# Reading the interface of a minibinder against a rubrerythrin-domain protein

The target is a rubrerythrin diiron-binding domain-containing protein from Anaerocolumna, possibly a single domain of it: MKNTITDLLHKLLDLGYYLEKFYRHFRDNQDFALKNTAAILASEERKHIEIYRNIVKEVETKEEYPIEDELMGYVNYLLINMKQSLNNYGIITPGQLIAKAIDNENKQIFLLSQIIEMSSTAALPPYFHEILTFLLKEENNQLANLLPFNKLV

The starting design is a three-helix minibinder of 67 residues: MSFFELLEEVQSSDLSEEELEELREEIEEIFEEFIEEYEEGSSSEFPELLAELEEAFAELIAEYKSR

The predicted pose of the binder on its target:
């Protein structure tokens, strides 16, 4: 099999880079409130990226395990949809950007939940379940960090 | 006052152009410190750091409005 646990985690890391780039774009905006809101969101993504990078680095030292083609195919489908949704059309206020950020976090939580559900098999090592559970917890923490910002004007 | 409301207050204030420029520069310095501290710590520290940021913003804005 070409697809491994490491490959899956790299795809999750790649999404983080797309999200950080998306938020970073708004930092070039002249609107004081929007650019500073974007700076916080990009900072959240950089912390997220570092978490994923450290996990990938650790997993790369371990024996490779294949991921079912059906699981990887579904993950790719969800990732493509998420990446295609990353556009700055129609986002002109901090509230709109925060709403998009919350939507992005919910989609990441959904993605991780689906991976956990679909990968429940004895064929995968216990550390993979531990990683997914940890990542899901981290994404829920990030969603909770965004909720105080959710005051639409 | 929330982070969002504080940012909007800066943009809508009736301070002079010079005062606004100084205020924005000081807010950005505080903001850069927040970002550095947050990126070095755990994500569980965010609520506390955000509250500190909001308090610092509010104090700074109040200082300029009292001049």
């Amino acid at each position: 099999m070409k697809n491994t646990i490491t490959d899956l985690l790299h795809k999750l890391l790649d999404l983080g880079y797309y999200l950080e780039k998306f938020y970073r774009h708004f930092r070039d905006n002249q609107d004081f409130a929007l650019k500073n809101t974007a700076a916080i969101l990009a900072s959240e993504e950089r912390k997220h990226i570092e978490i994923y990078r450290n996990i990938v680095k650790e997993v790369e030292t371990k024996e490779e395990y294949p991921i079912e083609d059906e699981l990887m195919g579904y993950v790719n489908y969800l990732l493509i949809n998420m990446k295609q949704s990353l556009n700055n059309y129609g986002i002109i206020t901090p509230g709109q950007l925060i709403a998009k950020a919350i939507d992005n976090e919910n989609k990441q939580i959904f993605l991780l939940s689906q991976i956990i559900e679909m990968s429940s098999t004895a064929a995968l090592p216990p550390y993979f379940h531990e990683i997914l559970t940890f990542l899901l917890k981290e994404e829920n923490n990030q969603l909770a960090n965004l909720l105080p910002f959710n005051k639409l004007v | 006052m929330s982070f969002f409301e504080l940012l909007e207050e800066v943009q809508s204030s009736d301070l002079s152009e010079e005062e606004l420029e100084e205020l924005r520069e000081e807010i950005e310095e505080i903001f850069e410190e927040f970002i550095e501290e947050y990126e070095e710590g755990s994500s569980s520290e965010f609520p506390e750091l955000l509250a500190e940021l909001e308090e610092a913003f509010a104090e700074l804005i109040a200082e300029y409005k009292s001049r």

The site to watch is mostly helical. One stretch of the target runs from Phe32 and Lys35 past Ile40 to the charged Glu44, Arg46 and Lys47, while other helices supply Pro94, Ile98, Glu138, Asn145 and Phe149. Every structure here is computed, and every effect on binding is a prediction rather than a measurement.

Each step is compared with the working design, the best so far, and only improvements carry forward. The starting design cannot be placed reliably on the target, so its contacts are unknown.

## Step 1: Gln11 to Arg

This replacement puts a positive charge on the binder's first helix. Where it is made, predicted affinity slips. Neither version docks convincingly, so there are no contacts to explain the loss.

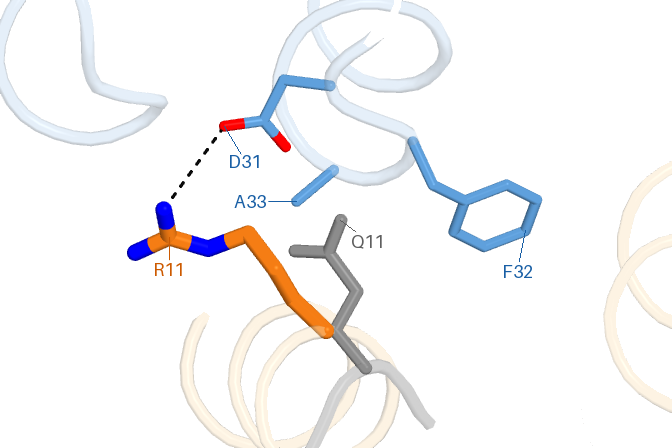
Gln11 to Arg near target Asp31, Phe32 and Ala33, with the old side chain gray, the new one orange and target residues blue. Each close-up shows one of several predicted models, with close polar atoms joined by dashes; some don't hold up in repeat predictions, and the text doesn't count them.

## Step 2: Phe4 to Ile and Glu8 to Phe

The first helix loses one aromatic ring and gains another a turn along. Modelled engagement of the target wanes. The placement stays uncertain, and neither replacement can be blamed alone.

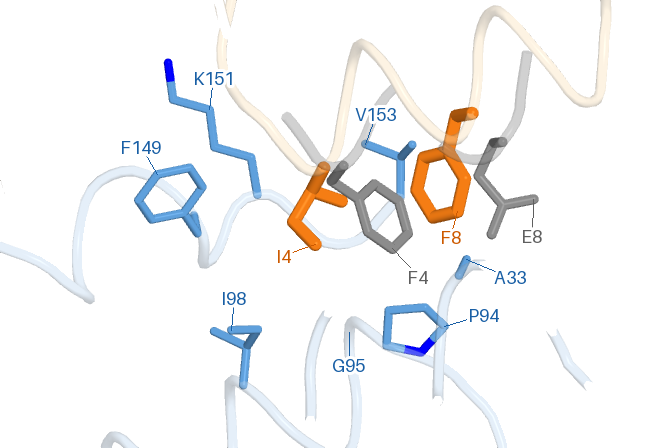
Phe4 to Ile and Glu8 to Phe, with target Ala33, Pro94, Ile98 and Phe149.

## Step 3: Gln11 to Phe and Tyr38 to Glu

A ring enters the first helix, while one on the second gives way to an acid. With both in place, the binder is predicted to underperform the working design, again without a dependable pose.

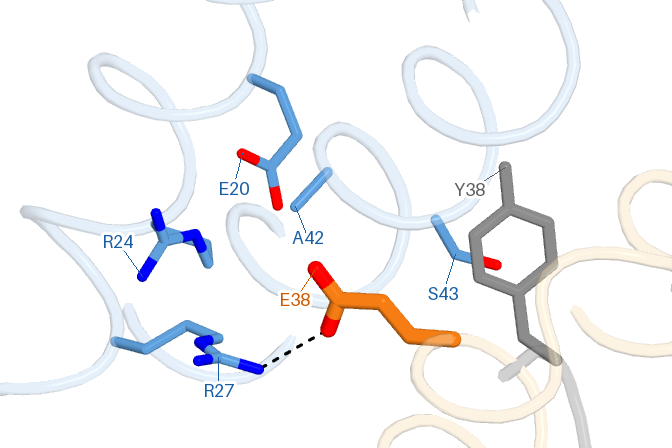
Tyr38 to Glu near target Glu20, Arg24 and Arg27, with the old binder laid onto the new pose.

## Step 4: Glu8 to Asp and Pro47 to Lys

An acid is shortened, and a third-helix proline becomes a flexible base. Computed affinity is about retained. No clear binding mode emerges, and the pair is set aside.

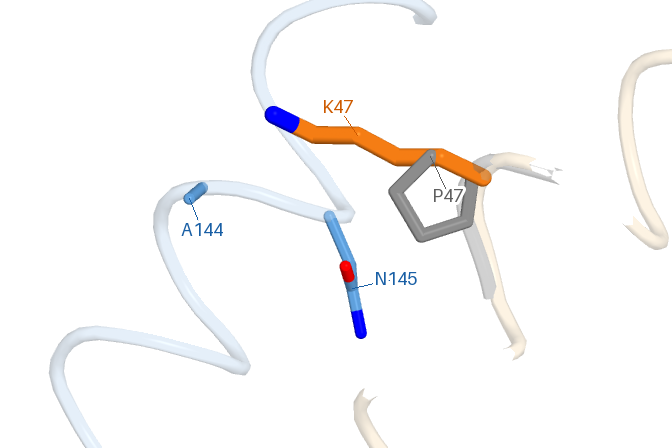
Pro47 to Lys beside target Ala144 and Asn145.

## Step 5: Phe3 to Ser and Leu50 to Phe

Hydrophobic bulk is removed from the first helix and added to the third. Where these replacements are made, predicted affinity falls. The docking is too uncertain to say why.

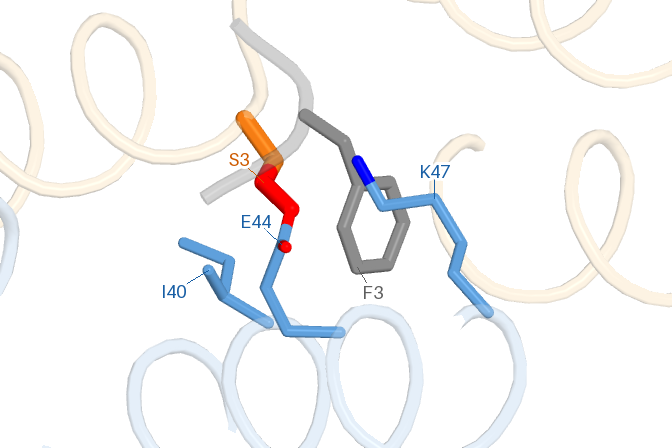
Phe3 to Ser near target Ile40, Glu44 and Lys47, with the old binder superposed on the new pose.

## Step 6: Phe3 to His and Tyr38 to Asn

Two aromatic side chains give way to more polar ones. Engagement by this variant weakens in the model. Lost hydrophobic surface could be responsible, but there is no trustworthy interface to check.

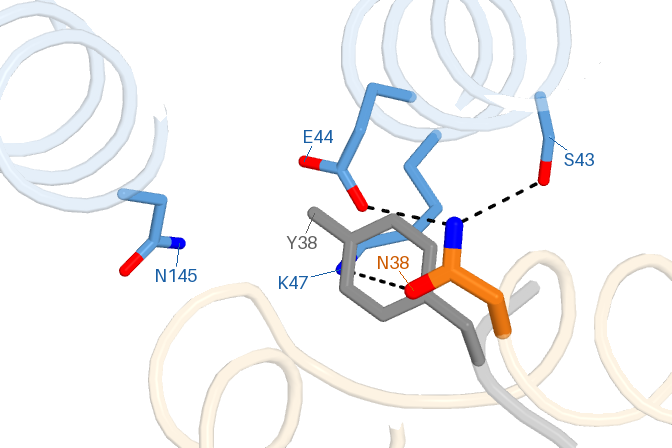
Tyr38 to Asn among target Ser43, Glu44, Lys47 and Asn145.

## Step 7: Phe3 to Leu and Ser43 to Gln

Binder position 3 stays hydrophobic, and position 43 gains a longer polar arm. With these in place, the binder is expected to roughly match the working design.

A defined pose does appear. Leu3 rests on target Phe149, while Gln43 hydrogen-bonds to target Glu44 and His48, touches Gln142 and makes a backbone hydrogen bond with Asn145. Plausible contacts need not mean a gain, and the starting design stays.

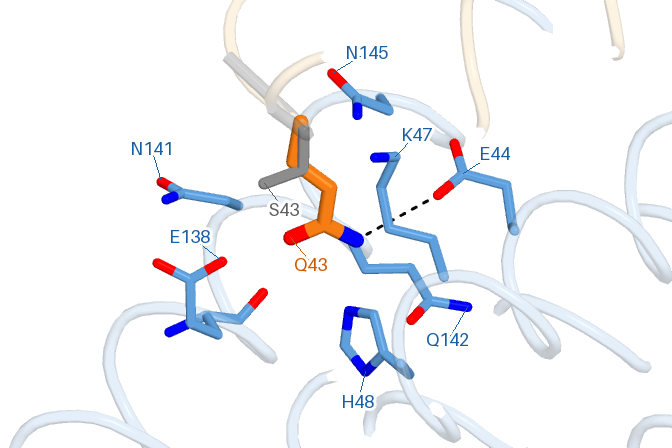
Ser43 to Gln with target Glu44, His48, Gln142 and Asn145.

## Step 8: Phe4 to Ile and Leu50 to Met

Both positions, whose original partners are unknown, change shape while staying hydrophobic. Predicted affinity is greatly improved, and this becomes the working design.

The binder now has a clear seat, with Ile4 against target Pro94, Ile98 and Phe149, and Met50 also against Phe149. A compact branched side chain and a flexible one probably fit this nonpolar patch well together. Ile4 also appeared in step 2 with a different partner, so neither replacement earns sole credit.

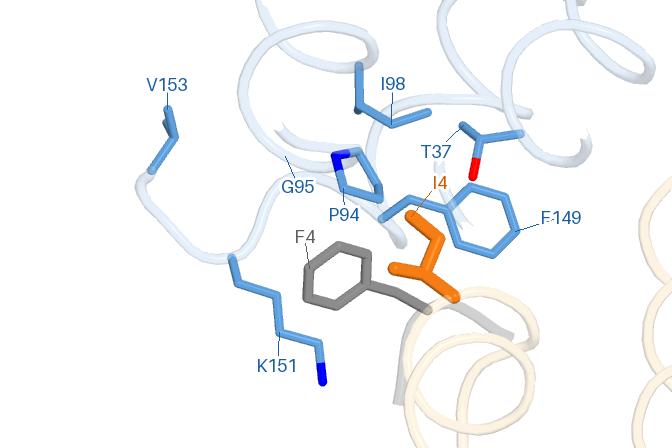
Phe4 to Ile beside target Pro94, Ile98 and Phe149.

## Step 9: Tyr38 to His

Binder Tyr38 lies against target Glu44 and Lys47, with a hydrogen bond to the first and a backbone hydrogen bond to the second. Where histidine takes over, predicted affinity drops.

His38 keeps all those contacts, while binder Phe3 shifts from target Thr37 to Asn36. The larger tyrosine may fill the space better, but the contacts do not settle it.

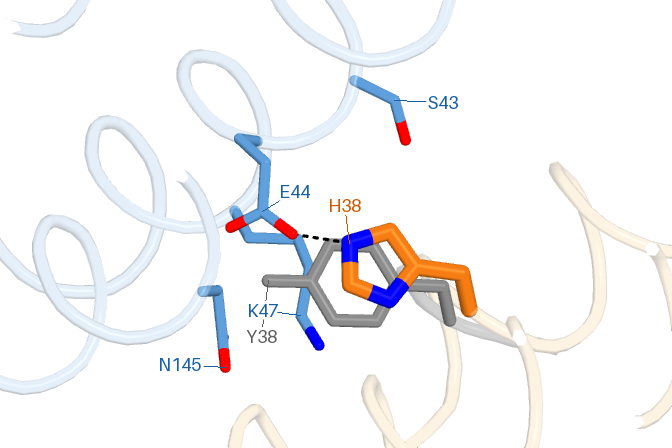
Tyr38 to His next to target Glu44 and Lys47.

## Step 10: Ile35 to Tyr and Phe46 to Leu

Binder Ile35 touches target Ser43, and Phe46 spans target Ile40, Asn145 and Phe149. Modelled engagement by the variant wanes sharply, and the defined pose is lost. Tyrosine may crowd the target helix, leucine may be too small to bridge the patch, or both.

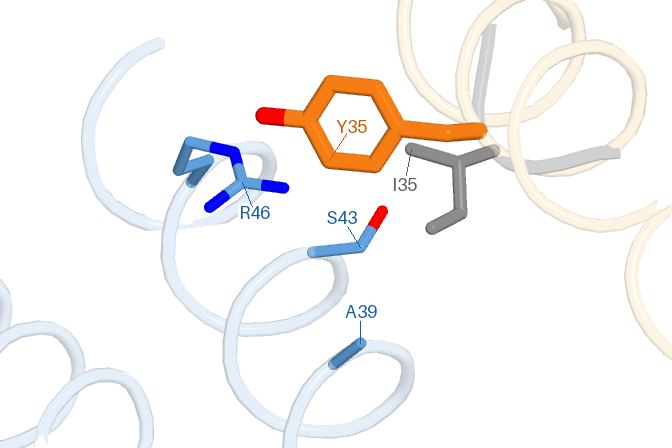
Ile35 to Tyr near target Ala39, Ser43 and Arg46, with the variant laid onto the earlier pose.

## Step 11: Glu28 to Phe

Binder Glu28 leans on target Phe32 and forms a salt bridge with Lys35. With phenylalanine in place, the binder is predicted to fall far short of the working design, and its placement becomes unreliable. The ring cannot pair with the lysine's charge as a carboxylate does, and its bulk may compound that loss.

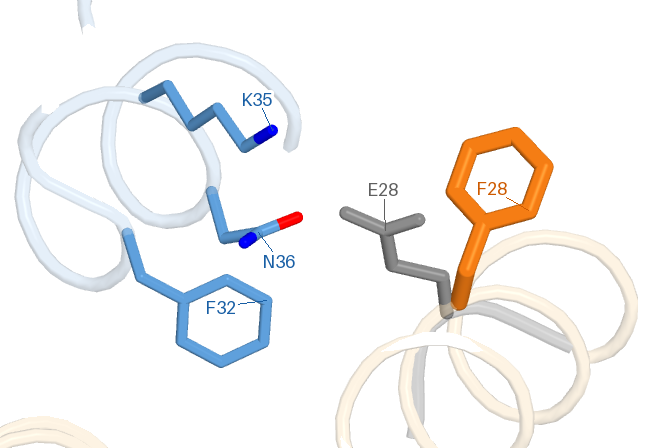
Glu28 to Phe, overlaid on the earlier pose, with target Phe32, Lys35 and Asn36.

## Step 12: Arg24 to Leu and Pro47 to Leu

Binder Arg24 lies against target Phe32, whereas Pro47 only grazes target Asn145. Computed affinity is greatly diminished. No convincing pose survives, and this step cannot apportion the damage.

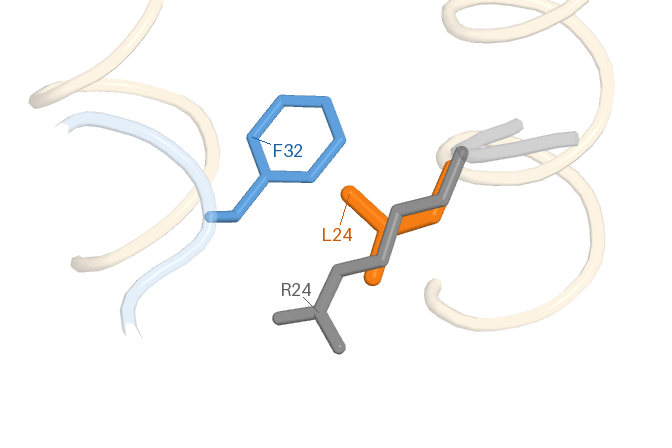
Arg24 to Leu beside target Phe32.

## Step 13: Ile30 to Leu

Ile30, on the binder's second helix, makes no lasting contact with the target. Where it becomes leucine, predicted affinity climbs, and the replacement is kept.

Leu30 has no steady target partner either. Elsewhere, binder Phe46 gains contact with target Glu44, and Met50 with target Ile40. Binder Gln11 leaves target Phe32, and Glu39 loses its hydrogen bond to target Ser43. The benefit looks indirect, perhaps through leucine's greater helix propensity or a repacked bundle.

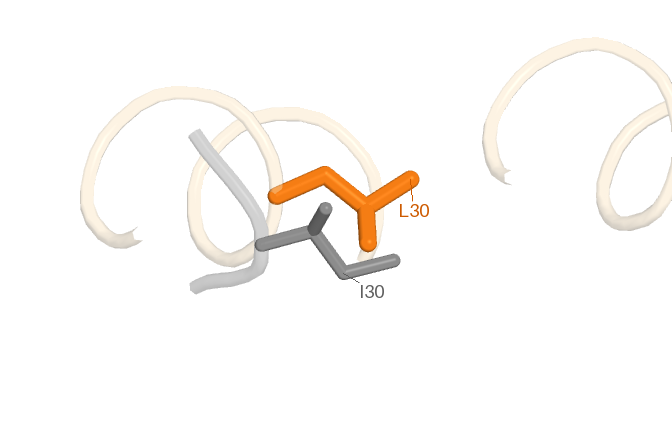
Ile30 to Leu, with no target residue close enough to draw.

## Step 14: Arg24 to Leu

Binder Arg24, still against target Phe32, is now replaced alone. Predicted engagement weakens steeply.

Leu24 still reaches Phe32, and binder Glu39 regains its hydrogen bond. However, binder Ser2, Leu7 and Gln11 lose contact with target Phe149, Asn36 and Ala33, respectively. Touching the ring is apparently not enough, and a long, basic side chain may help stabilize this very acidic helix.

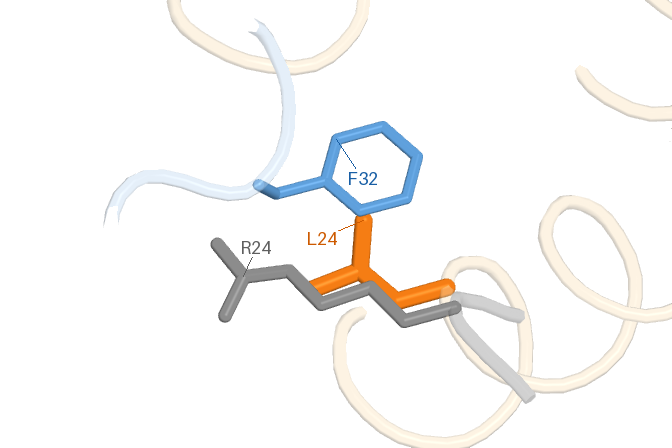
The single replacement Arg24 to Leu, with target Phe32.

## Step 15: Glu28 to Val and Tyr38 to Glu

Binder Glu28 meets target Phe32 and Lys35, while Tyr38 meets target Ser43, Glu44 and Lys47. With both replaced, the modelled binder badly underperforms the working design and has no secure pose. Valine cannot form the salt bridge, and Glu38 would bring like charge toward target Glu44, so either could be responsible.

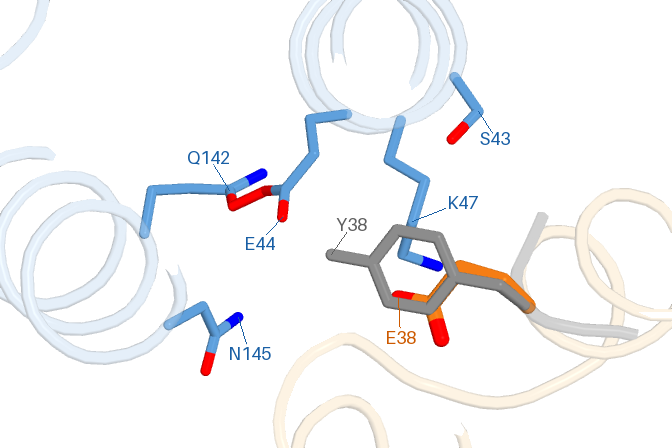
Tyr38 to Glu, superposed on the earlier pose, near target Ser43, Glu44 and Lys47.

## Step 16: Arg24 to Lys and Ile27 to Thr

Both binder residues sit against target Phe32. Predicted affinity is improved over the working design, and the pair carries forward.

Lys24 and Thr27 keep that contact, and binder Val10 joins them. Binder Gln11 gains a hydrogen bond to the backbone of target Ala33, although Met50 leaves target Ile40. Lysine preserves the charge that leucine lacked, and the smaller pair may let the first helix close around Phe32. Their separate contributions are unknown.

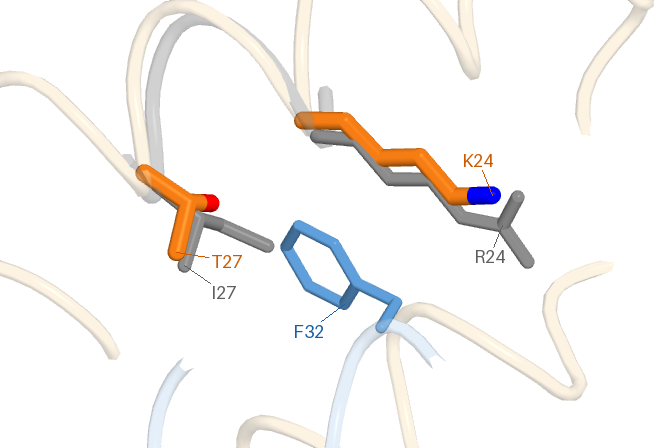
Arg24 to Lys and Ile27 to Thr around target Phe32.

## Step 17: Glu8 to Phe

Binder Glu8 only brushes target Ala33 and Pro94. Where phenylalanine replaces it, predicted affinity is essentially preserved.

Phe8 settles against both residues, but the hydrogen bond from binder Gln11 to target Ala33 disappears. Gain and loss may cancel, and Glu8 stays.

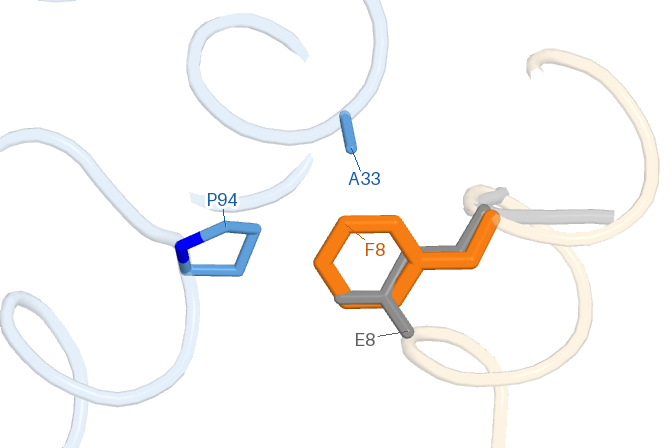
Glu8 to Phe beside target Ala33 and Pro94.

## The final design and what the target wants

The best design is that of step 16, predicted to bind far better than the start. It carries Phe4 to Ile, Arg24 to Lys, Ile27 to Thr, Ile30 to Leu and Leu50 to Met.

Its sequence is: MSFIELLEEVQSSDLSEEELEELKEETEELFEEFIEEYEEGSSSEFPELMAELEEAFAELIAEYKSR

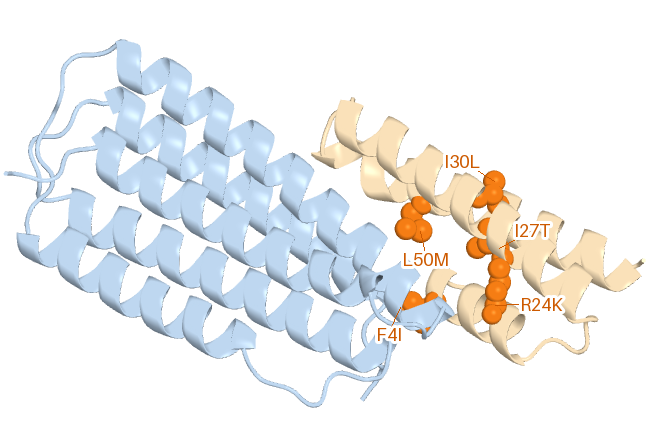
The final complex, with the target pale blue, the binder pale orange and side chains that differ from the start as orange spheres.

The predictions favor well-fitted hydrophobic side chains over target Ile40, Pro94, Ile98 and Phe149. Binder Ile4 and Met50 cover this surface along with the rings of Phe3, Phe31, Phe34 and Phe46. Target Phe32 is a second anchor, surrounded by binder Leu7, Val10, Gln11, Lys24, Thr27 and Glu28. Here the models prefer a long, basic residue at binder position 24 and an acid at 28 facing target Lys35.

At the polar end, they favor binder Tyr38 against target Glu44 and Lys47. Nearby, binder Glu39 forms a salt bridge with target Arg46, and binder Ser43 hydrogen-bonds to target Glu138. Away from the interface, leucine is preferred to isoleucine at binder position 30.

The predictions argue against trading the charges at binder positions 24 and 28 for hydrophobic groups, shrinking Tyr38, or enlarging Ile35 while trimming Phe46. Extra aromatic packing at position 8 brings no expected gain.